Target, an archaeal YcfA family protein: MSKKLPTVSGRQTVKALVKLGFTVRTGKGDHVVLQKDHRVFSVPLHKTLKKGTLRKILKIADVTVEDFNEML

Starting antibody Fv, with VH and VL each numbered sequentially: VH: QVQLVQSGAEVKKPGASVKVSCKASGYTDSFLIINWVRQAPGQGLEWMGWILIKLGVPNYAQKVQGRVTMTADTSTSTAYMDLRSLRSDDTAVYYCARRSDDPLILGLDVWGQGTTVTVSS VL: DIVMTQTPLSLSVTPGQPASISCKSSQSLNIKEGETFLYWYLQKPGQPPQLLIYKASNRFSGVPDRFSGSGSGTDFTLKISRVEAEDVGIYYCMQNFNNPYTFGQGTKVEIK

The two are predicted to dock like this:
Amino acid sequence: MSKKLPTVSGRQTVKALVKLGFTVRTGKGDHVVLQKDHRVFSVPLHKTLKKGTLRKILKIADVTVEDFNEML
Amino acid sequence: QVQLVQSGAEVKKPGASVKVSCKASGYTDSFLIINWVRQAPGQGLEWMGWILIKLGVPNYAQKVQGRVTMTADTSTSTAYMDLRSLRSDDTAVYYCARRSDDPLILGLDVWGQGTTVTVSS
Amino acid sequence: DIVMTQTPLSLSVTPGQPASISCKSSQSLNIKEGETFLYWYLQKPGQPPQLLIYKASNRFSGVPDRFSGSGSGTDFTLKISRVEAEDVGIYYCMQNFNNPYTFGQGTKVEIK
Repeated sequence: MSKKLPTVSGRQTVKALVKLGFTVRTGKGDHVVLQKDHRVFSVPLHKTLKKGTLRKILKIADVTVEDFNEML
Repeated sequence: QVQLVQSGAEVKKPGASVKVSCKASGYTDSFLIINWVRQAPGQGLEWMGWILIKLGVPNYAQKVQGRVTMTADTSTSTAYMDLRSLRSDDTAVYYCARRSDDPLILGLDVWGQGTTVTVSS
Repeated sequence: DIVMTQTPLSLSVTPGQPASISCKSSQSLNIKEGETFLYWYLQKPGQPPQLLIYKASNRFSGVPDRFSGSGSGTDFTLKISRVEAEDVGIYYCMQNFNNPYTFGQGTKVEIK
């Protein structure tokens, strides 16, 4: 079971969240802003996201680790 | 200023594939999202998806999911839309359109000239 | 998917008279305290669509001030205070609040 928080890049995180229905609002060289309904947040475009950063993103996104892992 | 130039008209038989290109010029190394919108003869506008060129991340409309691939070549600022297993109801003008990167706008503010794809037996 | 419903689907207008087009969405297009993700486009005969109004009420660059947009939430209106011959074409509302982006059915505006 994929309840473990994965090691992913910013790009991989954006791609997975887009599959979960998030749209891209804006971007700057090192960040992408995602939105679904009232949930708006930034994803840093690092080659590897810190686990704490990913955890915060998934909490704001209201996305379970299990659902996120399925979109990787 | 930004311009989008699309590849030329295509005539295809059912079951074939078509690949339409959309080259952006006048654009800097900022955030570029290219949307694909089609319009069947006498019909309204139908969104097919978008691609974030910088990251190569696409999003597809459910109706065409599985038959479409959207890709990008960042070195040439060109987006591609490949539609497979063509049917007669895929006959349409295919537009690419930039979603503005101005956070105050975020609309489809620049459109390509359109590419007519005709699917006939 | 958010359904966008335009009324009327066709409108025949005497030159110089006003025109009004309604667009209703099946759910709110507002971010909580933010702006509304509703857009109006005009497609003139033989041309690609062009942006007229962004975020419900803002005129895009170069759009004459006889065009105005209003509304929030789910109910939106495009008004043309005095229709001119160059305004003929099909008007579409569009939302990009959520994927998929969706358009209204279009409103054909003609001069009678």

All structures and binding changes here are computed predictions, and none has been confirmed by measurement.

## Candidate 1

VH Val57 rests against target Lys15 and Val18, while VL Asn99 touches target Thr23 and hydrogen-bonds to the Phe22 backbone. How do VH Val57Leu and VL Asn99His change binding?

Result: They leave predicted binding about as is, so the starting design remains the current lead. The leucine adds target Val14, and the histidine bonds to target Thr23 and the Gly21 backbone. Contacts lost at target Gly29 and Leu45 may offset these gains.

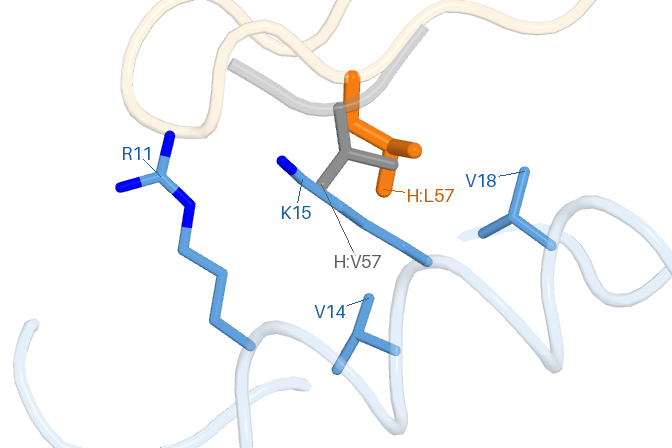
VH Val57Leu, old side chain gray and new orange, with target Arg11, Val14, Lys15 and Val18 in blue. Only one of the repeated predictions is pictured each time, with dashes for its possible hydrogen bonds; only those that persist from model to model count as bonds in the text.

## Candidate 2

VH Leu55 nestles against target Arg11, Val14 and Leu45, its backbone bonding to Arg11. How does binding shift, if at all, with VH Leu55Val?

Result: It is predicted to shift downward. No reliable pose emerges, but the shorter valine may fail to fill this largely nonpolar patch.

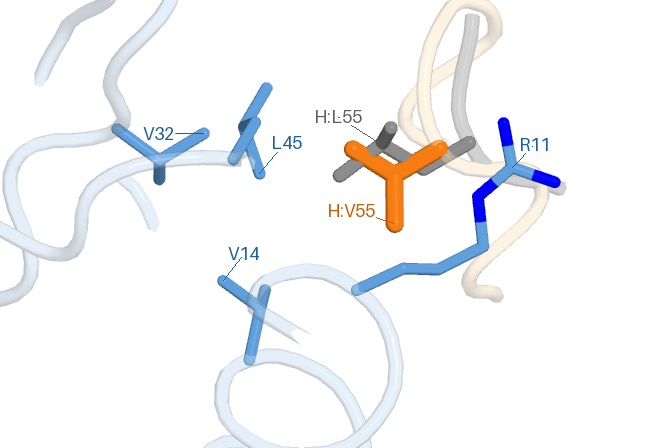
VH Leu55Val beside target Arg11, Val14, Val32 and Leu45.

## Candidate 3

VH Arg99 hydrogen-bonds to the backbone of target Val24 and Arg25 and lies against the positively charged Arg25. What is the predicted consequence of VH Arg99Gln?

Result: Improvement. This becomes the current lead. Glutamine keeps the backbone bonds, and VH Trp50 gains contact with target Thr23. Relief of repulsion between the arginines is the likely benefit.

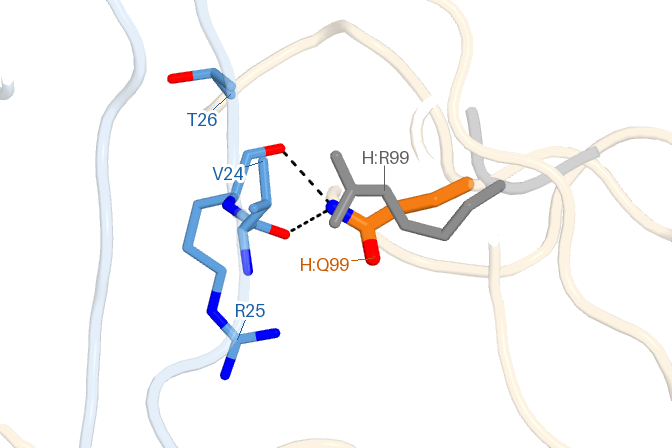
VH Arg99Gln beside target Val24, Arg25 and Thr26.

## Candidate 4

VL Asn30 has no lasting contact with the target. Does VL Asn30Val bind more tightly than the current lead?

Result: No, modelled binding is essentially unchanged, and the replacement is not kept. Valine does not engage the target either.

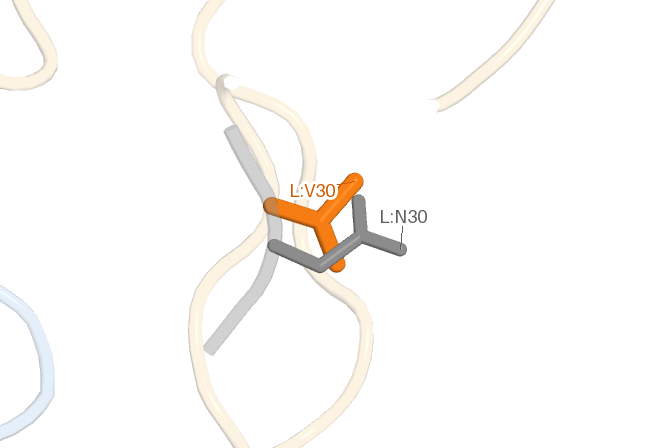
VL Asn30Val, with no target residue near enough to draw.

## Candidate 5

VH Phe31 lies against target Thr26, Gly27 and Val32, and VL Tyr101 hydrogen-bonds to target Thr23. Should a colleague expect stronger, poorer or comparable binding from VH Phe31Arg with VL Tyr101Glu?

Result: Poorer, by prediction. The arginine bonds to the backbone of target Gly27 and Gly29, but the glutamate makes no steady contact, and neighbouring hydrogen bonds rearrange. Losing either aromatic residue could be responsible.

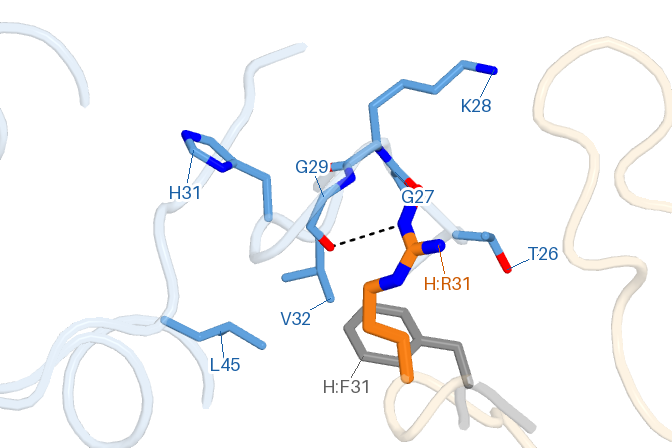
VH Phe31Arg beside target Thr26, Gly27, Gly29 and Val32.

## Candidate 6

VH Asp101 grazes target Thr26. VL Phe97 touches target Asp37, and its backbone bonds to target Arg25. How do VH Asp101Gly and VL Phe97Thr affect the thermodynamic favourability of binding?

Result: Computed favourability goes up, and both replacements enter the current lead. The glycine only brushes target Thr26 and the threonine target Arg25, while VL Ile31 moves from target Gln35 to Asp37. These contacts do not explain the gain.

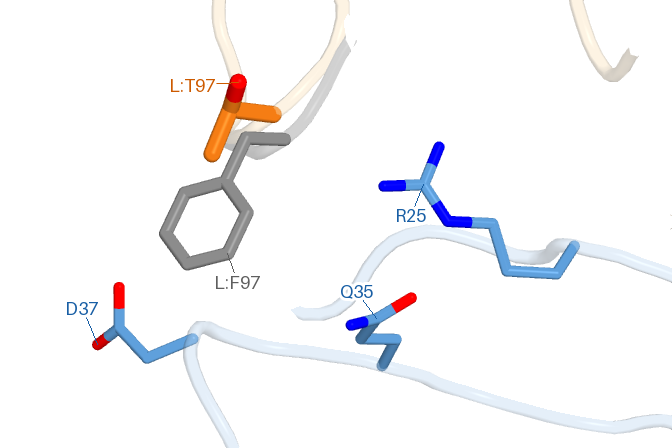
VL Phe97Thr beside target Arg25, Gln35 and Asp37.

## Candidate 7

VH Ile33 touches target Val24, and VH Lys54 bonds to the target Gly29 backbone. How do VH Ile33Pro and VH Lys54Arg change binding?

Result: They erode predicted binding. Both interactions survive and others appear, so the contacts offer no explanation. Proline may strain the local backbone, though it is not tested alone.

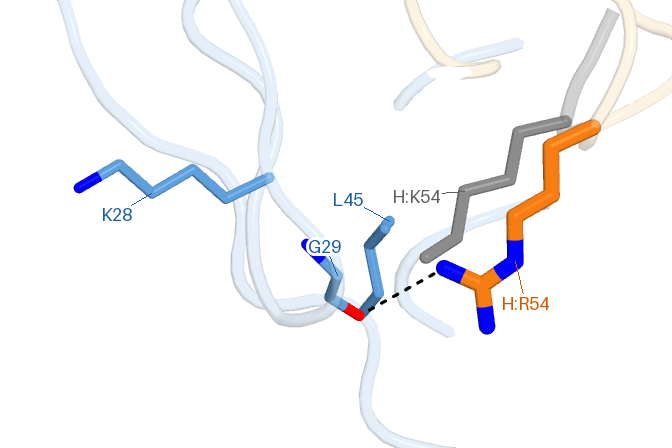
VH Lys54Arg beside target Lys28, Gly29 and Leu45.

## Candidate 8

In the current lead, VH Phe31 covers target Gly27 and Val32. How does binding shift, if at all, with VH Phe31Ile?

Result: No real shift is predicted, and phenylalanine stays. Isoleucine keeps those contacts and adds target Lys28, while VH Trp50 loses its bond to target Thr23. A ring appears not to be essential here.

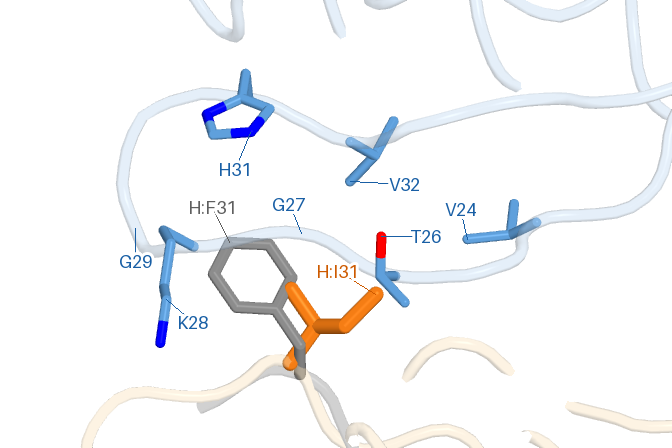
VH Phe31Ile beside target Gly27, Lys28 and Val32.

## Candidate 9

VH Phe31 sits against target Gly27 and Val32, while VL Thr97 skims target Arg25. What is the predicted consequence of VH Phe31Ser with VL Thr97Asp?

Result: Decline. The serine bonds to the target Gly27 backbone but misses Val32, and the aspartate scarcely reaches target Arg25. Lost nonpolar packing is a plausible cause, though the added charge may contribute.

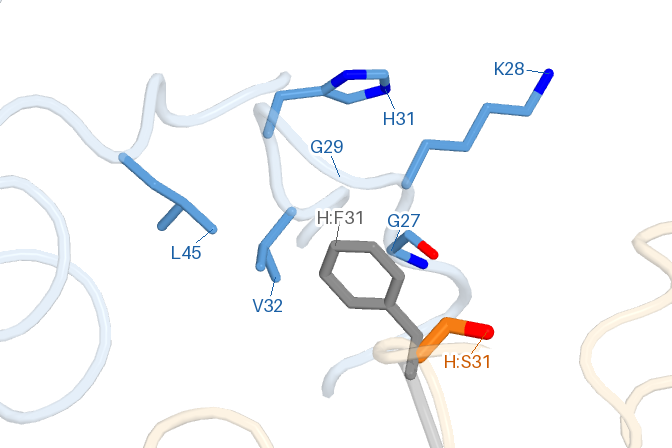
VH Phe31Ser beside target Gly27, Gly29 and Val32.

## Candidate 10

VH Leu52 lightly touches target Val24 and Val32, and VL Phe37 leans on target Arg25. Does VH Leu52Tyr with VL Phe37Asn bind more tightly than the current lead?

Result: No; predicted binding is far weaker. The tyrosine meets target Val24, but the asparagine hardly reaches target Arg25. Hydrogen bonds to target Thr23 and packing against Leu45 also vanish. Crowding by the new ring, loss of the ring beside the arginine, or both may be responsible.

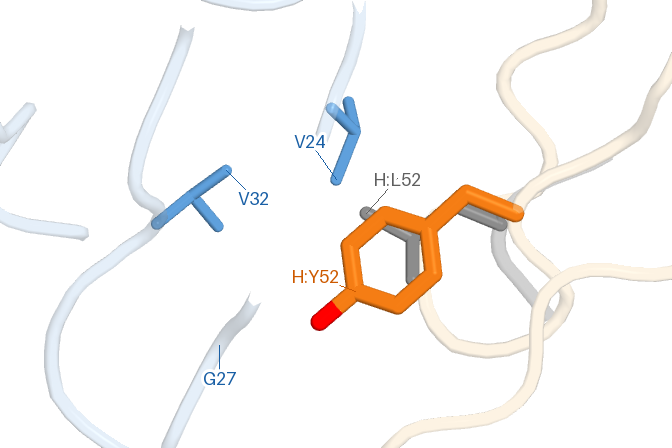
VH Leu52Tyr beside target Val24, Gly27 and Val32.

## Candidate 11

VL Thr97 makes only glancing contact with target Arg25. Should a colleague expect stronger, poorer or comparable binding from the reversal VL Thr97Phe?

Result: Predicted binding is comparable, and threonine stays. Phenylalanine regains target Asp37 as VL Ile31 loses it. This suggests that VH Asp101Gly supplies the gain in candidate 6, perhaps by removing a charge or freeing the loop.

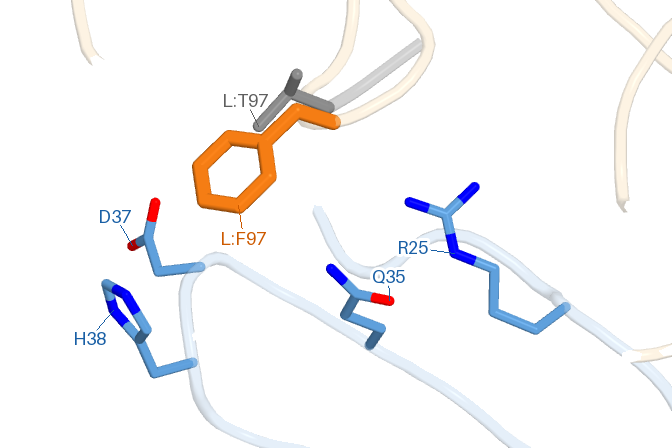
VL Thr97Phe beside target Arg25, Gln35, Asp37 and His38.

## Candidate 12

VH Leu52 just reaches target Val24 and Val32, and VH Val57 contacts target Lys15 and Val18. How do VH Leu52Phe and VH Val57Asp affect the favourability of binding?

Result: Computed favourability goes down sharply, and there is no trustworthy pose to inspect. A ring at VH 52 may again crowd the interface, or aspartate may be costly to bury against target Val18.

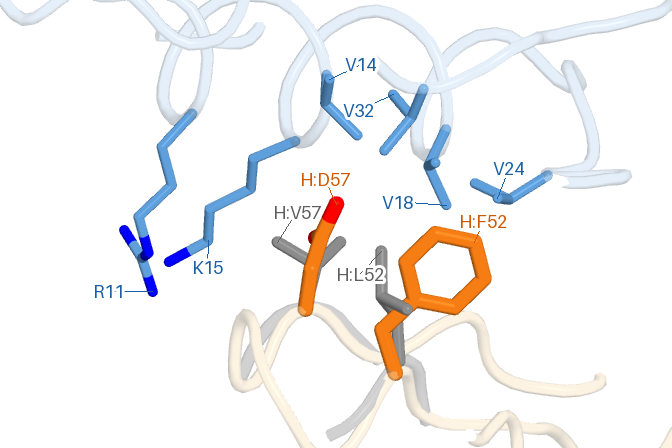
VH Leu52Phe and VH Val57Asp, laid onto the earlier design's pose, beside target Lys15, Val18, Val24 and Val32.

## Candidate 13

VH Phe31 contacts target Gly27 and Val32. VL Ile31 touches target Asp37, and its backbone bonds to target His38. How do VH Phe31Tyr and VL Ile31Leu change binding?

Result: They boost predicted binding, and both enter the current lead. The tyrosine keeps the old contacts, adds target Lys28, Gly29 and Leu45, and bonds to the Gly29 backbone. The leucine retains only target Asp37. Tyrosine's combination of ring and hydroxyl plausibly suits this glycine-rich turn, but neither replacement is tested alone.

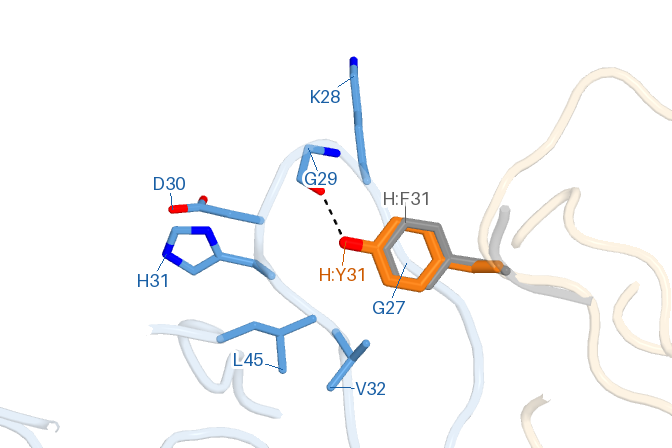
VH Phe31Tyr beside target Gly27, Lys28, Gly29, Val32 and Leu45.

## Candidate 14

VL Leu31 rests on target Asp37, and VL Tyr101 bonds to target Thr23. How does binding shift, if at all, with VL Leu31Phe and VL Tyr101Leu?

Result: It shifts downward in the prediction. The phenylalanine settles against target Gln35 and Val40, while the new leucine has no steady partner. The missing bond to target Thr23 may account for some of the loss.

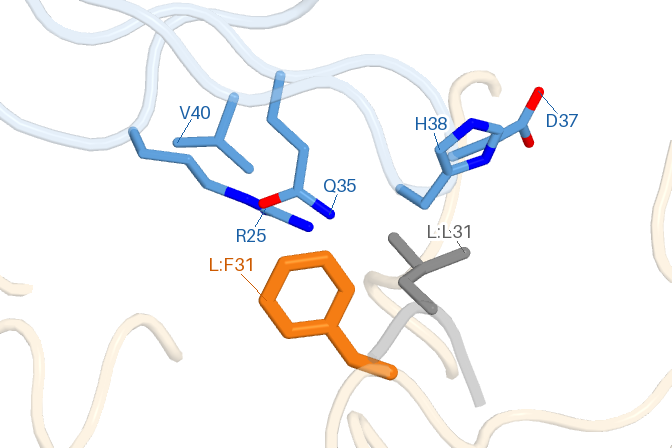
VL Leu31Phe beside target Gln35, Asp37 and Val40.

## Candidate 15

VH Tyr31 spans target Gly27 to Gly29, Val32 and Leu45, and VH Gln99 bonds to the backbone of target Val24 and Arg25. What is the predicted consequence of VH Tyr31Leu with VH Gln99Val?

Result: Decline. The leucine keeps only target Gly27, and the valine merely grazes target Arg25. Neither side chain can hydrogen-bond to the target backbone, which probably matters, but their effects cannot be separated.

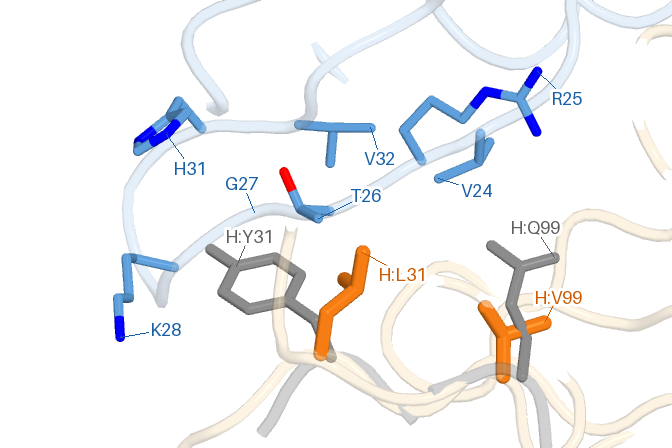
VH Tyr31Leu and VH Gln99Val beside target Val24, Arg25, Gly27 and Val32.

## Candidate 16

VL Tyr101 hydrogen-bonds to target Thr23. Does VL Tyr101Ile bind more tightly than the current lead?

Result: No; modelled binding is weaker. Isoleucine lacks the reach and hydroxyl of tyrosine and makes no lasting contact. This single replacement suggests that losing the tyrosine also hurts candidates 5 and 14.

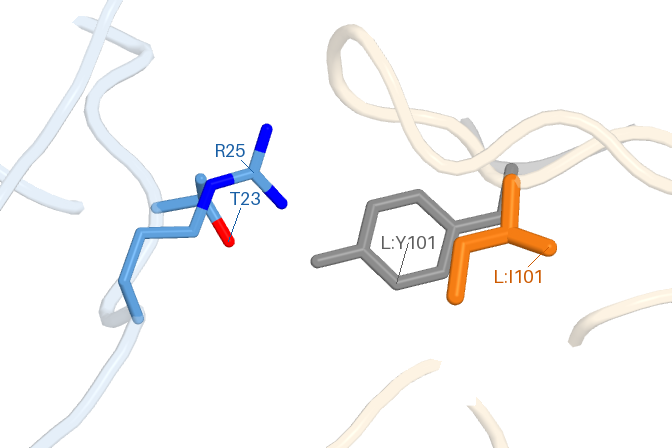
VL Tyr101Ile beside target Thr23 and Arg25.

## What the predictions favour

Candidate 13 is the best overall, with far better predicted binding than the start. It carries VH Phe31Tyr, Arg99Gln and Asp101Gly, plus VL Ile31Leu and Phe97Thr.

Final sequence: VH: QVQLVQSGAEVKKPGASVKVSCKASGYTDSYLIINWVRQAPGQGLEWMGWILIKLGVPNYAQKVQGRVTMTADTSTSTAYMDLRSLRSDDTAVYYCARQSGDPLILGLDVWGQGTTVTVSS VL: DIVMTQTPLSLSVTPGQPASISCKSSQSLNLKEGETFLYWYLQKPGQPPQLLIYKASNRFSGVPDRFSGSGSGTDFTLKISRVEAEDVGIYYCMQNTNNPYTFGQGTKVEIK

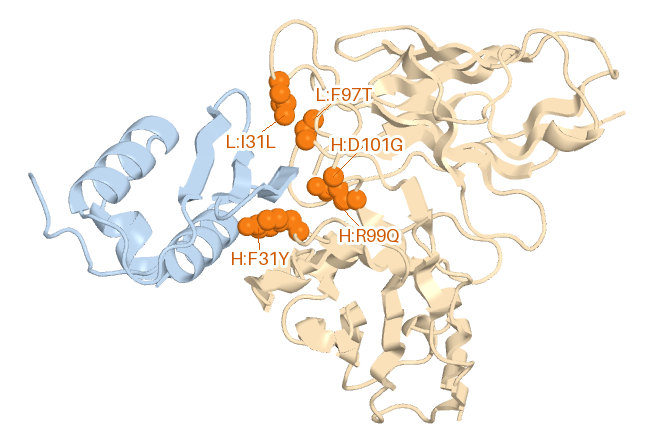
The whole final complex, target pale blue and binder pale orange, with side chains that differ from the start as orange spheres.

The predictions favour uncharged hydrogen-bonding side chains along the target stretch from Thr23 to Gly29: VL Tyr101 for Thr23, VH Gln99 for the Val24 and Arg25 backbone, and probably VH Tyr31 for the turn at Gly29. They also favour nonpolar packing by VH Leu55 against target Val14 and Leu45. Paired replacements give less certain support for valine or leucine at VH 57 and for VL Phe37 against target Arg25. Glycine appears preferable to aspartate at VH 101, while VL 30 and VL 97 tolerate some variation.

They disfavour arginine at VH 99 beside target Arg25, a shorter side chain at VH 55, and loss of VL Tyr101. On paired evidence only, they also argue against rings at VH 52, aspartate at VH 57, proline at VH 33, and arginine, serine or leucine at VH 31.